# Designing a minibinder against arsenate reductase

The target is arsenate reductase from Pseudomonadota.

Target sequence: MTELVKIYHNPACGTSRNTLALIRHAGFEPIVIEYLQTPPSKDELIQLIKDSNLTVREAIRKNVDPYKDLEIEQDHWTDEQLIDFMVQYPILIIAHL

Starting binder sequence: MYIFLKPYKTREVILSPSAARDLLVSMIRFFVNSGFELEAYEAEDGDYRKYVFEAEKGNIIYEVIVKELDDGNKKVTIIIFKKQ

Predicted starting complex, target first:
Amino acid sequence: MTELVKIYHNPACGTSRNTLALIRHAGFEPIVIEYLQTPPSKDELIQLIKDSNLTVREAIRKNVDPYKDLEIEQDHWTDEQLIDFMVQYPILIIAHL
Amino acid sequence: MYIFLKPYKTREVILSPSAARDLLVSMIRFFVNSGFELEAYEAEDGDYRKYVFEAEKGNIIYEVIVKELDDGNKKVTIIIFKKQ
Repeated sequence: MTELVKIYHNPACGTSRNTLALIRHAGFEPIVIEYLQTPPSKDELIQLIKDSNLTVREAIRKNVDPYKDLEIEQDHWTDEQLIDFMVQYPILIIAHL
Repeated sequence: MYIFLKPYKTREVILSPSAARDLLVSMIRFFVNSGFELEAYEAEDGDYRKYVFEAEKGNIIYEVIVKELDDGNKKVTIIIFKKQ
């Protein structure tokens, strides 16, 4: 039986827990992706960004500490450097991937 | 995020928390029973946490965006995209 529902889940976040419960209340068992515990490899991340039709910068979450601390907003980072940051600090990866 | 696609239709409604929950349950059931692939995720904007359901079947994509307002009500935005 093929699962048609997928959730990018953070069990430490109340909104994420409520969303998962909502899907289950609707009667479905989703595929649960805990993106903070099992981050993609570098090659997997490159493919996910490509499949999403986003630029690397569009795939980066901005309101998290590593974004500020690494000064990711600065224009001098290459795409590969940004991807390396995302692999090292998975919180940087937007949940939509 | 389908920010490069032009929305075909957009509808928006403000609902109580219970009404929003009922609507979302109905929409999830509709999407899955109709053969859509459904993804759910959280998004941040500068103001508040919100969550997104994206449902896709063929060339039709729904984005259902739920934002909690300051008064505790939910703003539910339903955006329909149509691929070529």

Nothing here has been measured: all structures and all effects on binding are computed predictions.

## The binder's helix and the start of strand 2

The first design carries V32->Y, and computed binding drops sharply. V32, on the binder's helix, rests against the target's L4 and F28. With tyrosine there, the binder cannot be placed reliably on the target. A long aromatic side chain with a polar tip may fit poorly in the space of a compact valine. The starting sequence remains the working design, the one each new edit is made on and compared with.

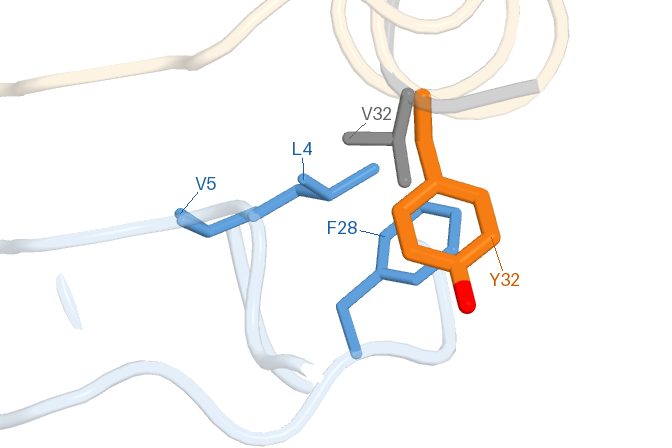
V32->Y overlaid on the earlier pose, with the old side chain in gray, the new one in orange and target residues L4, V5 and F28 in blue. The close-ups each come from a single predicted structure, whose polar contacts are dashed; a bond that most other predictions lack is treated as absent in the text.

L38->E is also expected to hurt badly. The binder's L38, on strand 2, forms backbone hydrogen bonds with the target's L4 and K6, while its side chain lies against target V5. The glutamate variant has no dependable docked structure. Glutamate has the same backbone groups, so the likelier problem is a charge placed against a nonpolar valine.

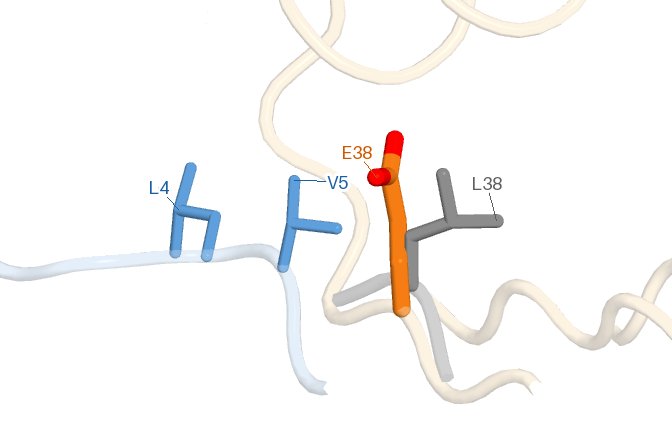
L38->E overlaid on the earlier pose, beside target L4 and V5.

With R29->L, back on the helix, computed binding goes down. The binder's R29 donates hydrogen bonds to the backbone of target H25 and A26 and leans on target A26 and F28. Arginine suits the end of a target helix, where carbonyl oxygens are left exposed. Leucine has no side-chain donor to offer them, which may be why this design's placement is uncertain.

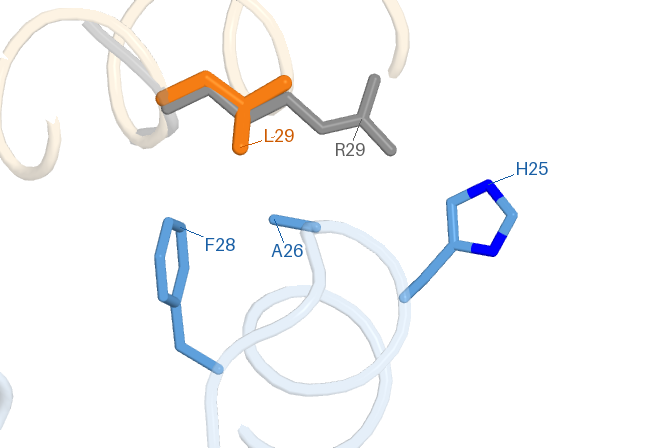
R29->L overlaid on the earlier pose, with target H25, A26 and F28.

## The N-terminal loop

F4->N lowers computed binding by a large margin. The binder's F4 sits in a loop and has no consistent partner on the target, yet the asparagine variant fails to settle into a credible complex. The contacts do not explain this result. None of the edits so far is carried forward.

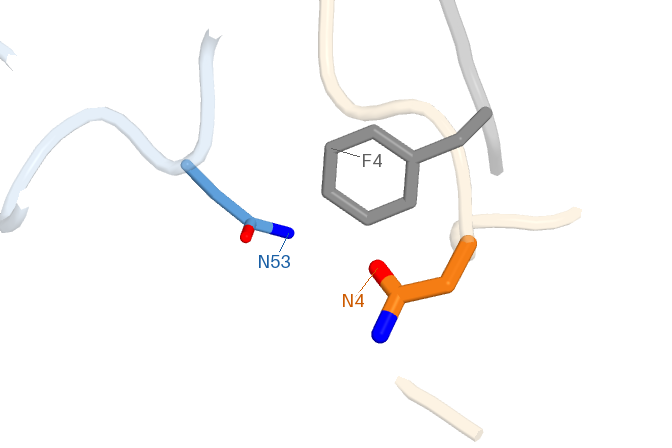
F4->N overlaid on the earlier pose, near target N53.

## Strands 2 and 3 beside the target's R61 loop

R49->E, on strand 3, is expected to help greatly. The binder's R49 forms a hydrogen bond with target T15, whereas E49 makes a salt bridge with target R61 and a hydrogen bond with target N63. The binder shifts, and its E42 and E44 also pair with R61, while binder V32 leaves target L4 and binder F53 leaves target I23. Reversing the charge plausibly removes repulsion and lets a cluster of acidic side chains gather around the target's arginine. This becomes the working design.

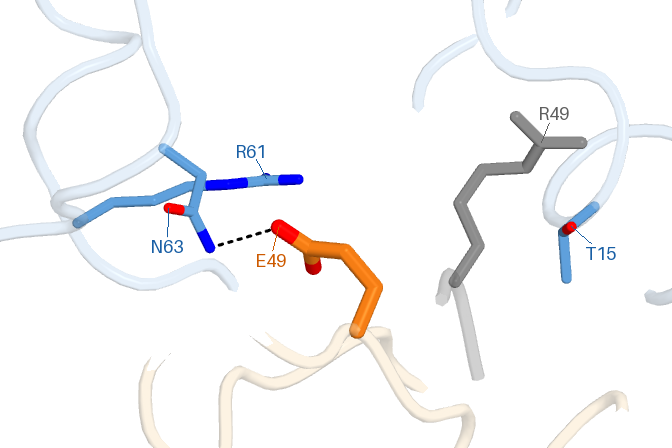
R49->E with target T15, R61 and N63.

Computed binding falls with E44->Y. On strand 2, the binder's E44 has a salt bridge to target R61 and hydrogen bonds to the backbone of target K62 and N63. Tyrosine hydrogen-bonds to R61 and touches both it and target I94, but gives up the charge pair and the backbone bonds. Binder E49 also loses its bond to N63. A carboxylate seems the better match for this loop, so E44 stays.

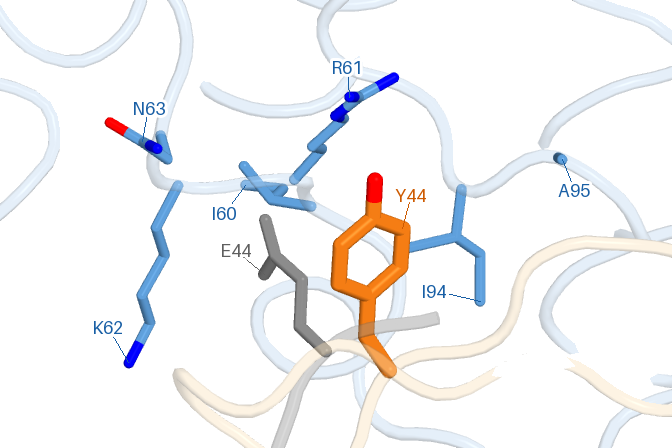
E44->Y with target residues I60 to N63, I94 and A95.

## Around the target's F28 and its paired strand

The design with R29->Y shows a steep fall in computed binding. Tyrosine keeps the contact with target F28 but loses arginine's hydrogen bonds to the backbone of target H25 and A26. The binder moves and picks up contacts elsewhere, while its E42 loses the salt bridge to target R61. Both leucine and tyrosine fare worse here, which suggests that nonpolar contact cannot replace arginine's hold on the helix end.

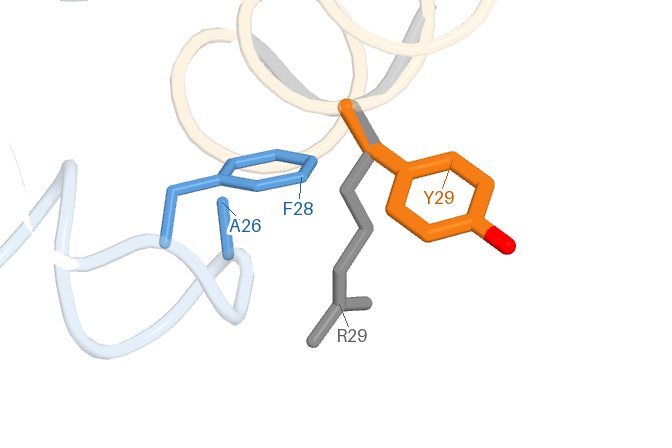
R29->Y with target A26 and F28, the earlier binder overlaid on the new pose.

V32->W is expected to hurt. In the working design, V32 touches only the target's F28. Tryptophan reaches target E3 and V5 as well, while binder V25 loses touch with target H25. A wider footprint need not be a better fit: taken with the tyrosine result, this points to a site that prefers a small side chain.

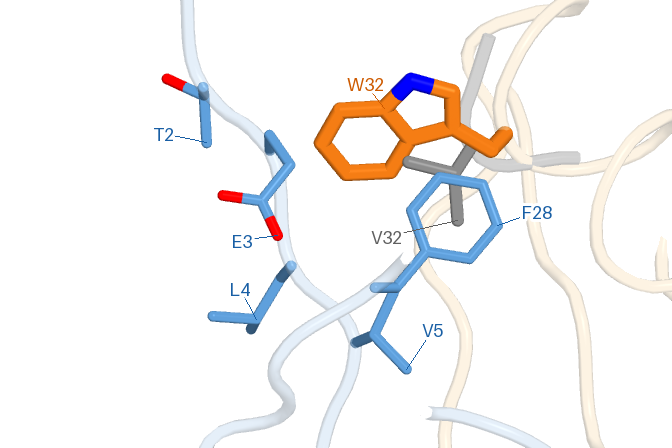
V32->W with target residues T2 to V5 and F28.

L38->W also sends computed binding down. Like leucine, tryptophan keeps the backbone pairing with target L4 and K6 and sits against target V5. Next door, however, binder E39 loses its salt bridge to K6. The large ring may disturb the neighboring side chains even though the strands stay paired.

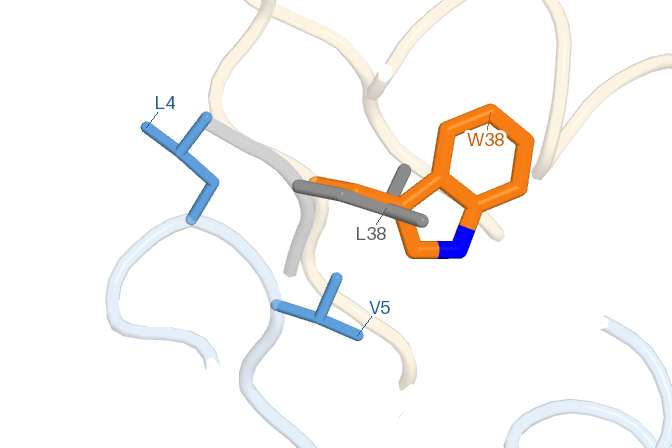
L38->W beside target L4 and V5.

Further along strand 2, Y41->N reduces computed binding. The binder's Y41 lies against target Y8 and H96. Asparagine reaches both, but probably offers these rings less surface than an aromatic side chain does. Binder E44 and E49 also lose their hydrogen bonds to target N63. The working design still carries R49->E alone.

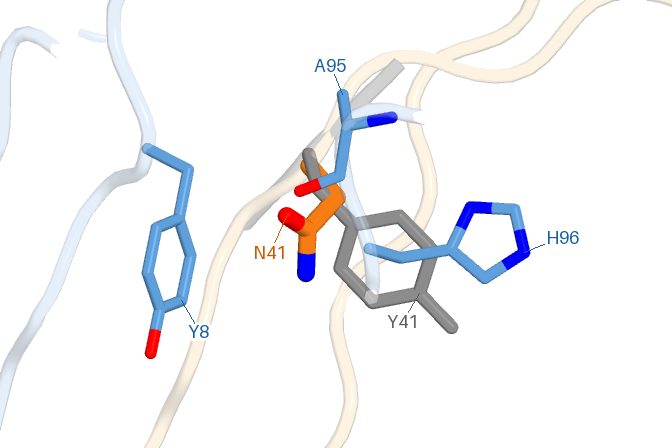
Y41->N with target Y8, A95 and H96.

## The N-terminal loop and the target's E58

With I3->K, computed binding goes up. The binder's I3 has no lasting contact with the target, whereas lysine forms a salt bridge with target E58. The backbone of binder G46 also gains a hydrogen bond to target N63. A long, flexible, positive side chain appears to reach a partner that isoleucine cannot use. The edit joins R49->E in the working design.

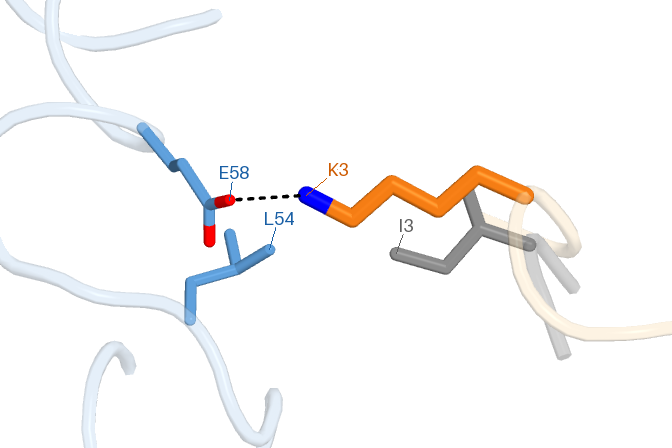
I3->K with target L54 and E58.

## The sheet facing the target's T15 helix

E42->R is expected to hurt severely. The binder's E42, on strand 2, accepts a hydrogen bond from target Y35 and forms a salt bridge with target R61. No trustworthy complex emerges for the arginine variant. The likely cause is that a positive charge now faces R61, turning attraction into repulsion.

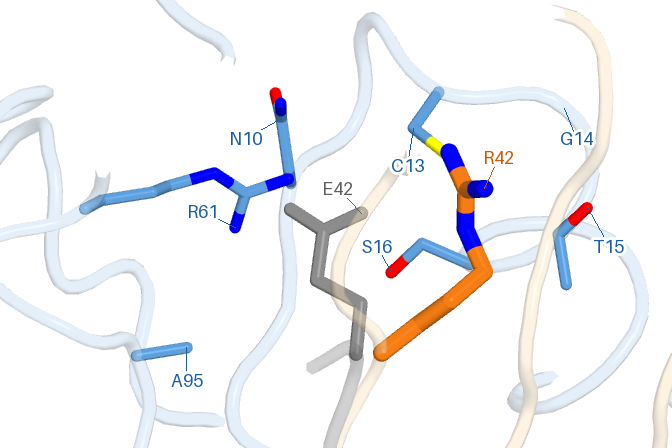
E42->R overlaid on the earlier pose, with target residues including C13, T15, S16 and R61.

F53->Y leaves computed binding essentially unchanged. From strand 3, either ring rests on target T19, and the added hydroxyl finds no hydrogen-bond partner on the target. Small changes elsewhere seem to cancel: for example, the backbone bond to target N63 passes from binder G46 to binder D47. The working design keeps F53.

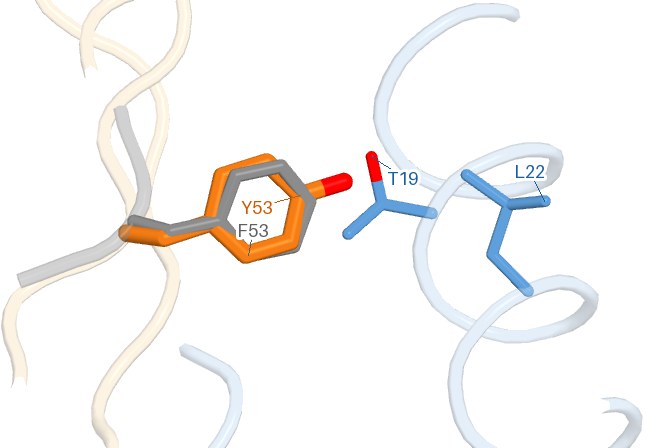
F53->Y with target T19 and L22.

E42->N brings computed binding down. Asparagine settles against target T15 and S16, without glutamate's hydrogen bond to target Y35 or its salt bridge to target R61. The neutral residue costs less than the positive one did, an order consistent with a preference for negative charge at this position. E42 is retained.

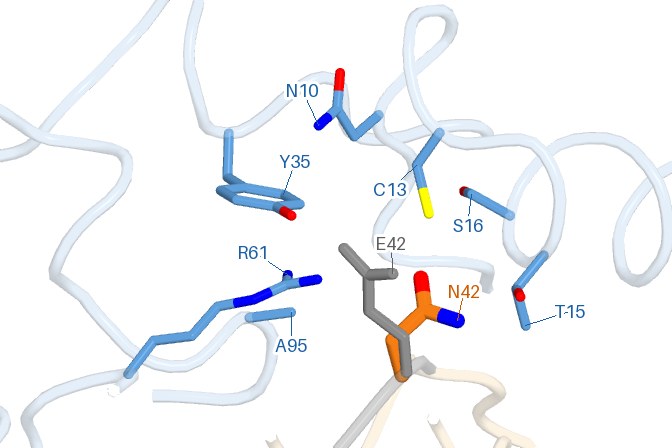
E42->N with target residues including T15, S16, Y35 and R61.

Y51->M, on strand 3, is expected to help. The binder's Y51 touches target T15 and T19, while methionine lies along the target helix against N18, T19 and L22. Its flexible, nonpolar chain may follow that surface better than a rigid ring. Other contacts change too: binder K3 and F4 meet target L54 and N53, respectively, and binder E39 bonds to target H96, while losses include the contact of binder Y41 with target Y8. The edit is carried forward.

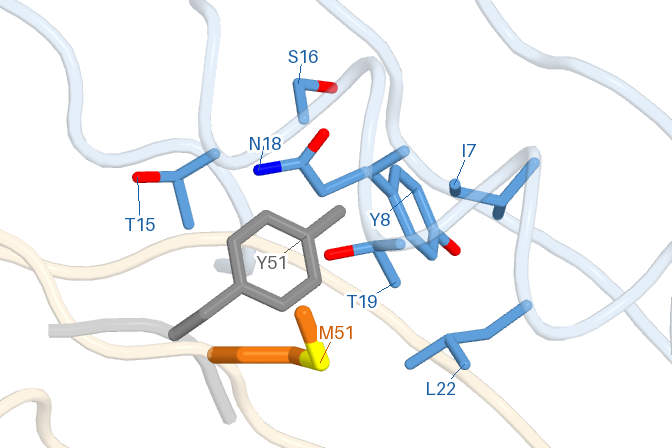
Y51->M with target residues including T15, N18, T19 and L22.

## Strand 2 and the loop that follows it

Computed binding goes down with L38->Y. Tyrosine preserves leucine's backbone bonds to target L4 and K6 and its contact with target V5. Elsewhere, binder F53 loses target I23, though gains include a hydrogen bond from binder R21 to target H25. These contacts give no clear reason for the drop, but leucine has now outranked an acid and two aromatics, and it stays.

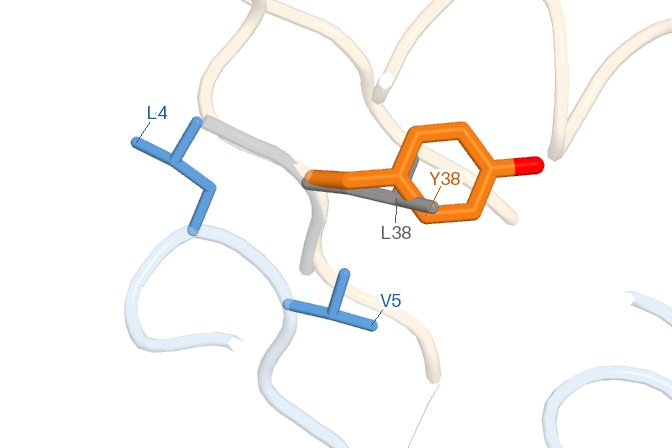
L38->Y beside target L4 and V5.

D47->Q makes no appreciable difference to computed binding. In this binder loop, aspartate and glutamine alike only graze target N63. Neither charge nor length seems to matter much at such a peripheral spot, and the edit is not kept.

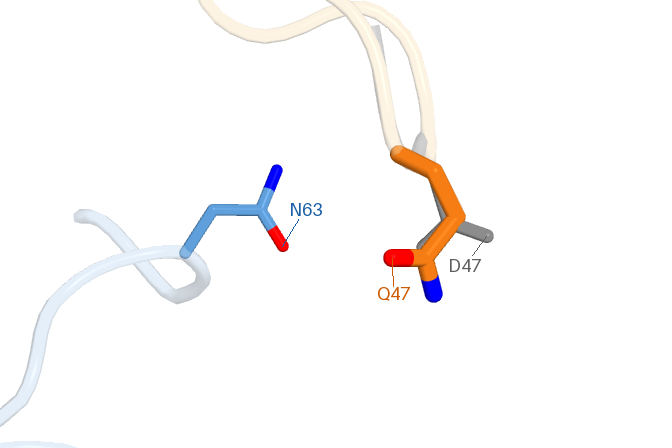
D47->Q near target N63.

## The interface as a whole

The best design overall is R49->E + I3->K + Y51->M. Its computed binding is far better than that of the start, and its interface is predicted with confidence.

Final binder sequence: MYKFLKPYKTREVILSPSAARDLLVSMIRFFVNSGFELEAYEAEDGDYEKMVFEAEKGNIIYEVIVKELDDGNKKVTIIIFKKQ

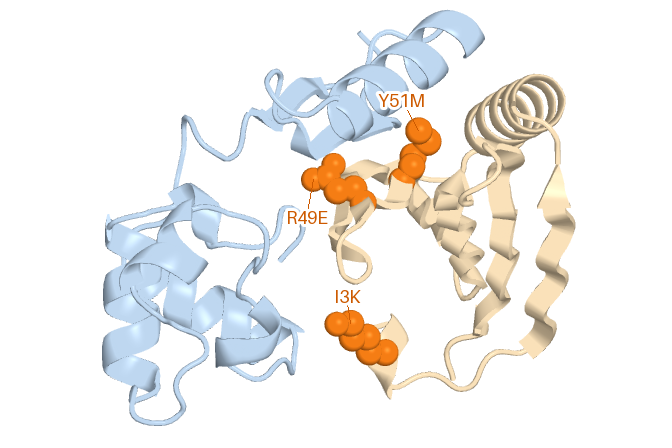
The whole final complex, with the target in pale blue, the binder in pale orange and the side chains that differ from the start as orange spheres.

The predictions favor a binder that pairs a strand with the target's backbone at L4, K6 and Y8, here through binder L38 and A40. Along that strand they prefer a medium-sized aliphatic side chain at 38 and tyrosine over asparagine at 41, while binder E39 pairs with target K6. On the binder's helix, R21, L24, V25 and I28 cover the target's surface from L22 to F28, with compact valine preferred at 32 and arginine at 29 to bond to the end of the target helix.

Facing the target's R61 loop, the predictions favor glutamate at binder positions 42, 44 and 49. In the final complex E42 holds the salt bridge and E44 bonds to the loop's backbone. E49 ends up at target T15, so its value may lie as much in removing a positive charge as in any single pairing. Methionine at 51 and an aromatic ring at 53 suit the helix around target T19. In the binder's N-terminal loop, phenylalanine is favored at 4 and lysine at 3, although that lysine finishes against target L54 without its earlier salt bridge.

The predictions argue against positive charge at binder positions 42 and 49, bulky rings at 32 and 38, an acid at 38, and replacements at 29 or 44 that give up hydrogen bonds to the target's backbone.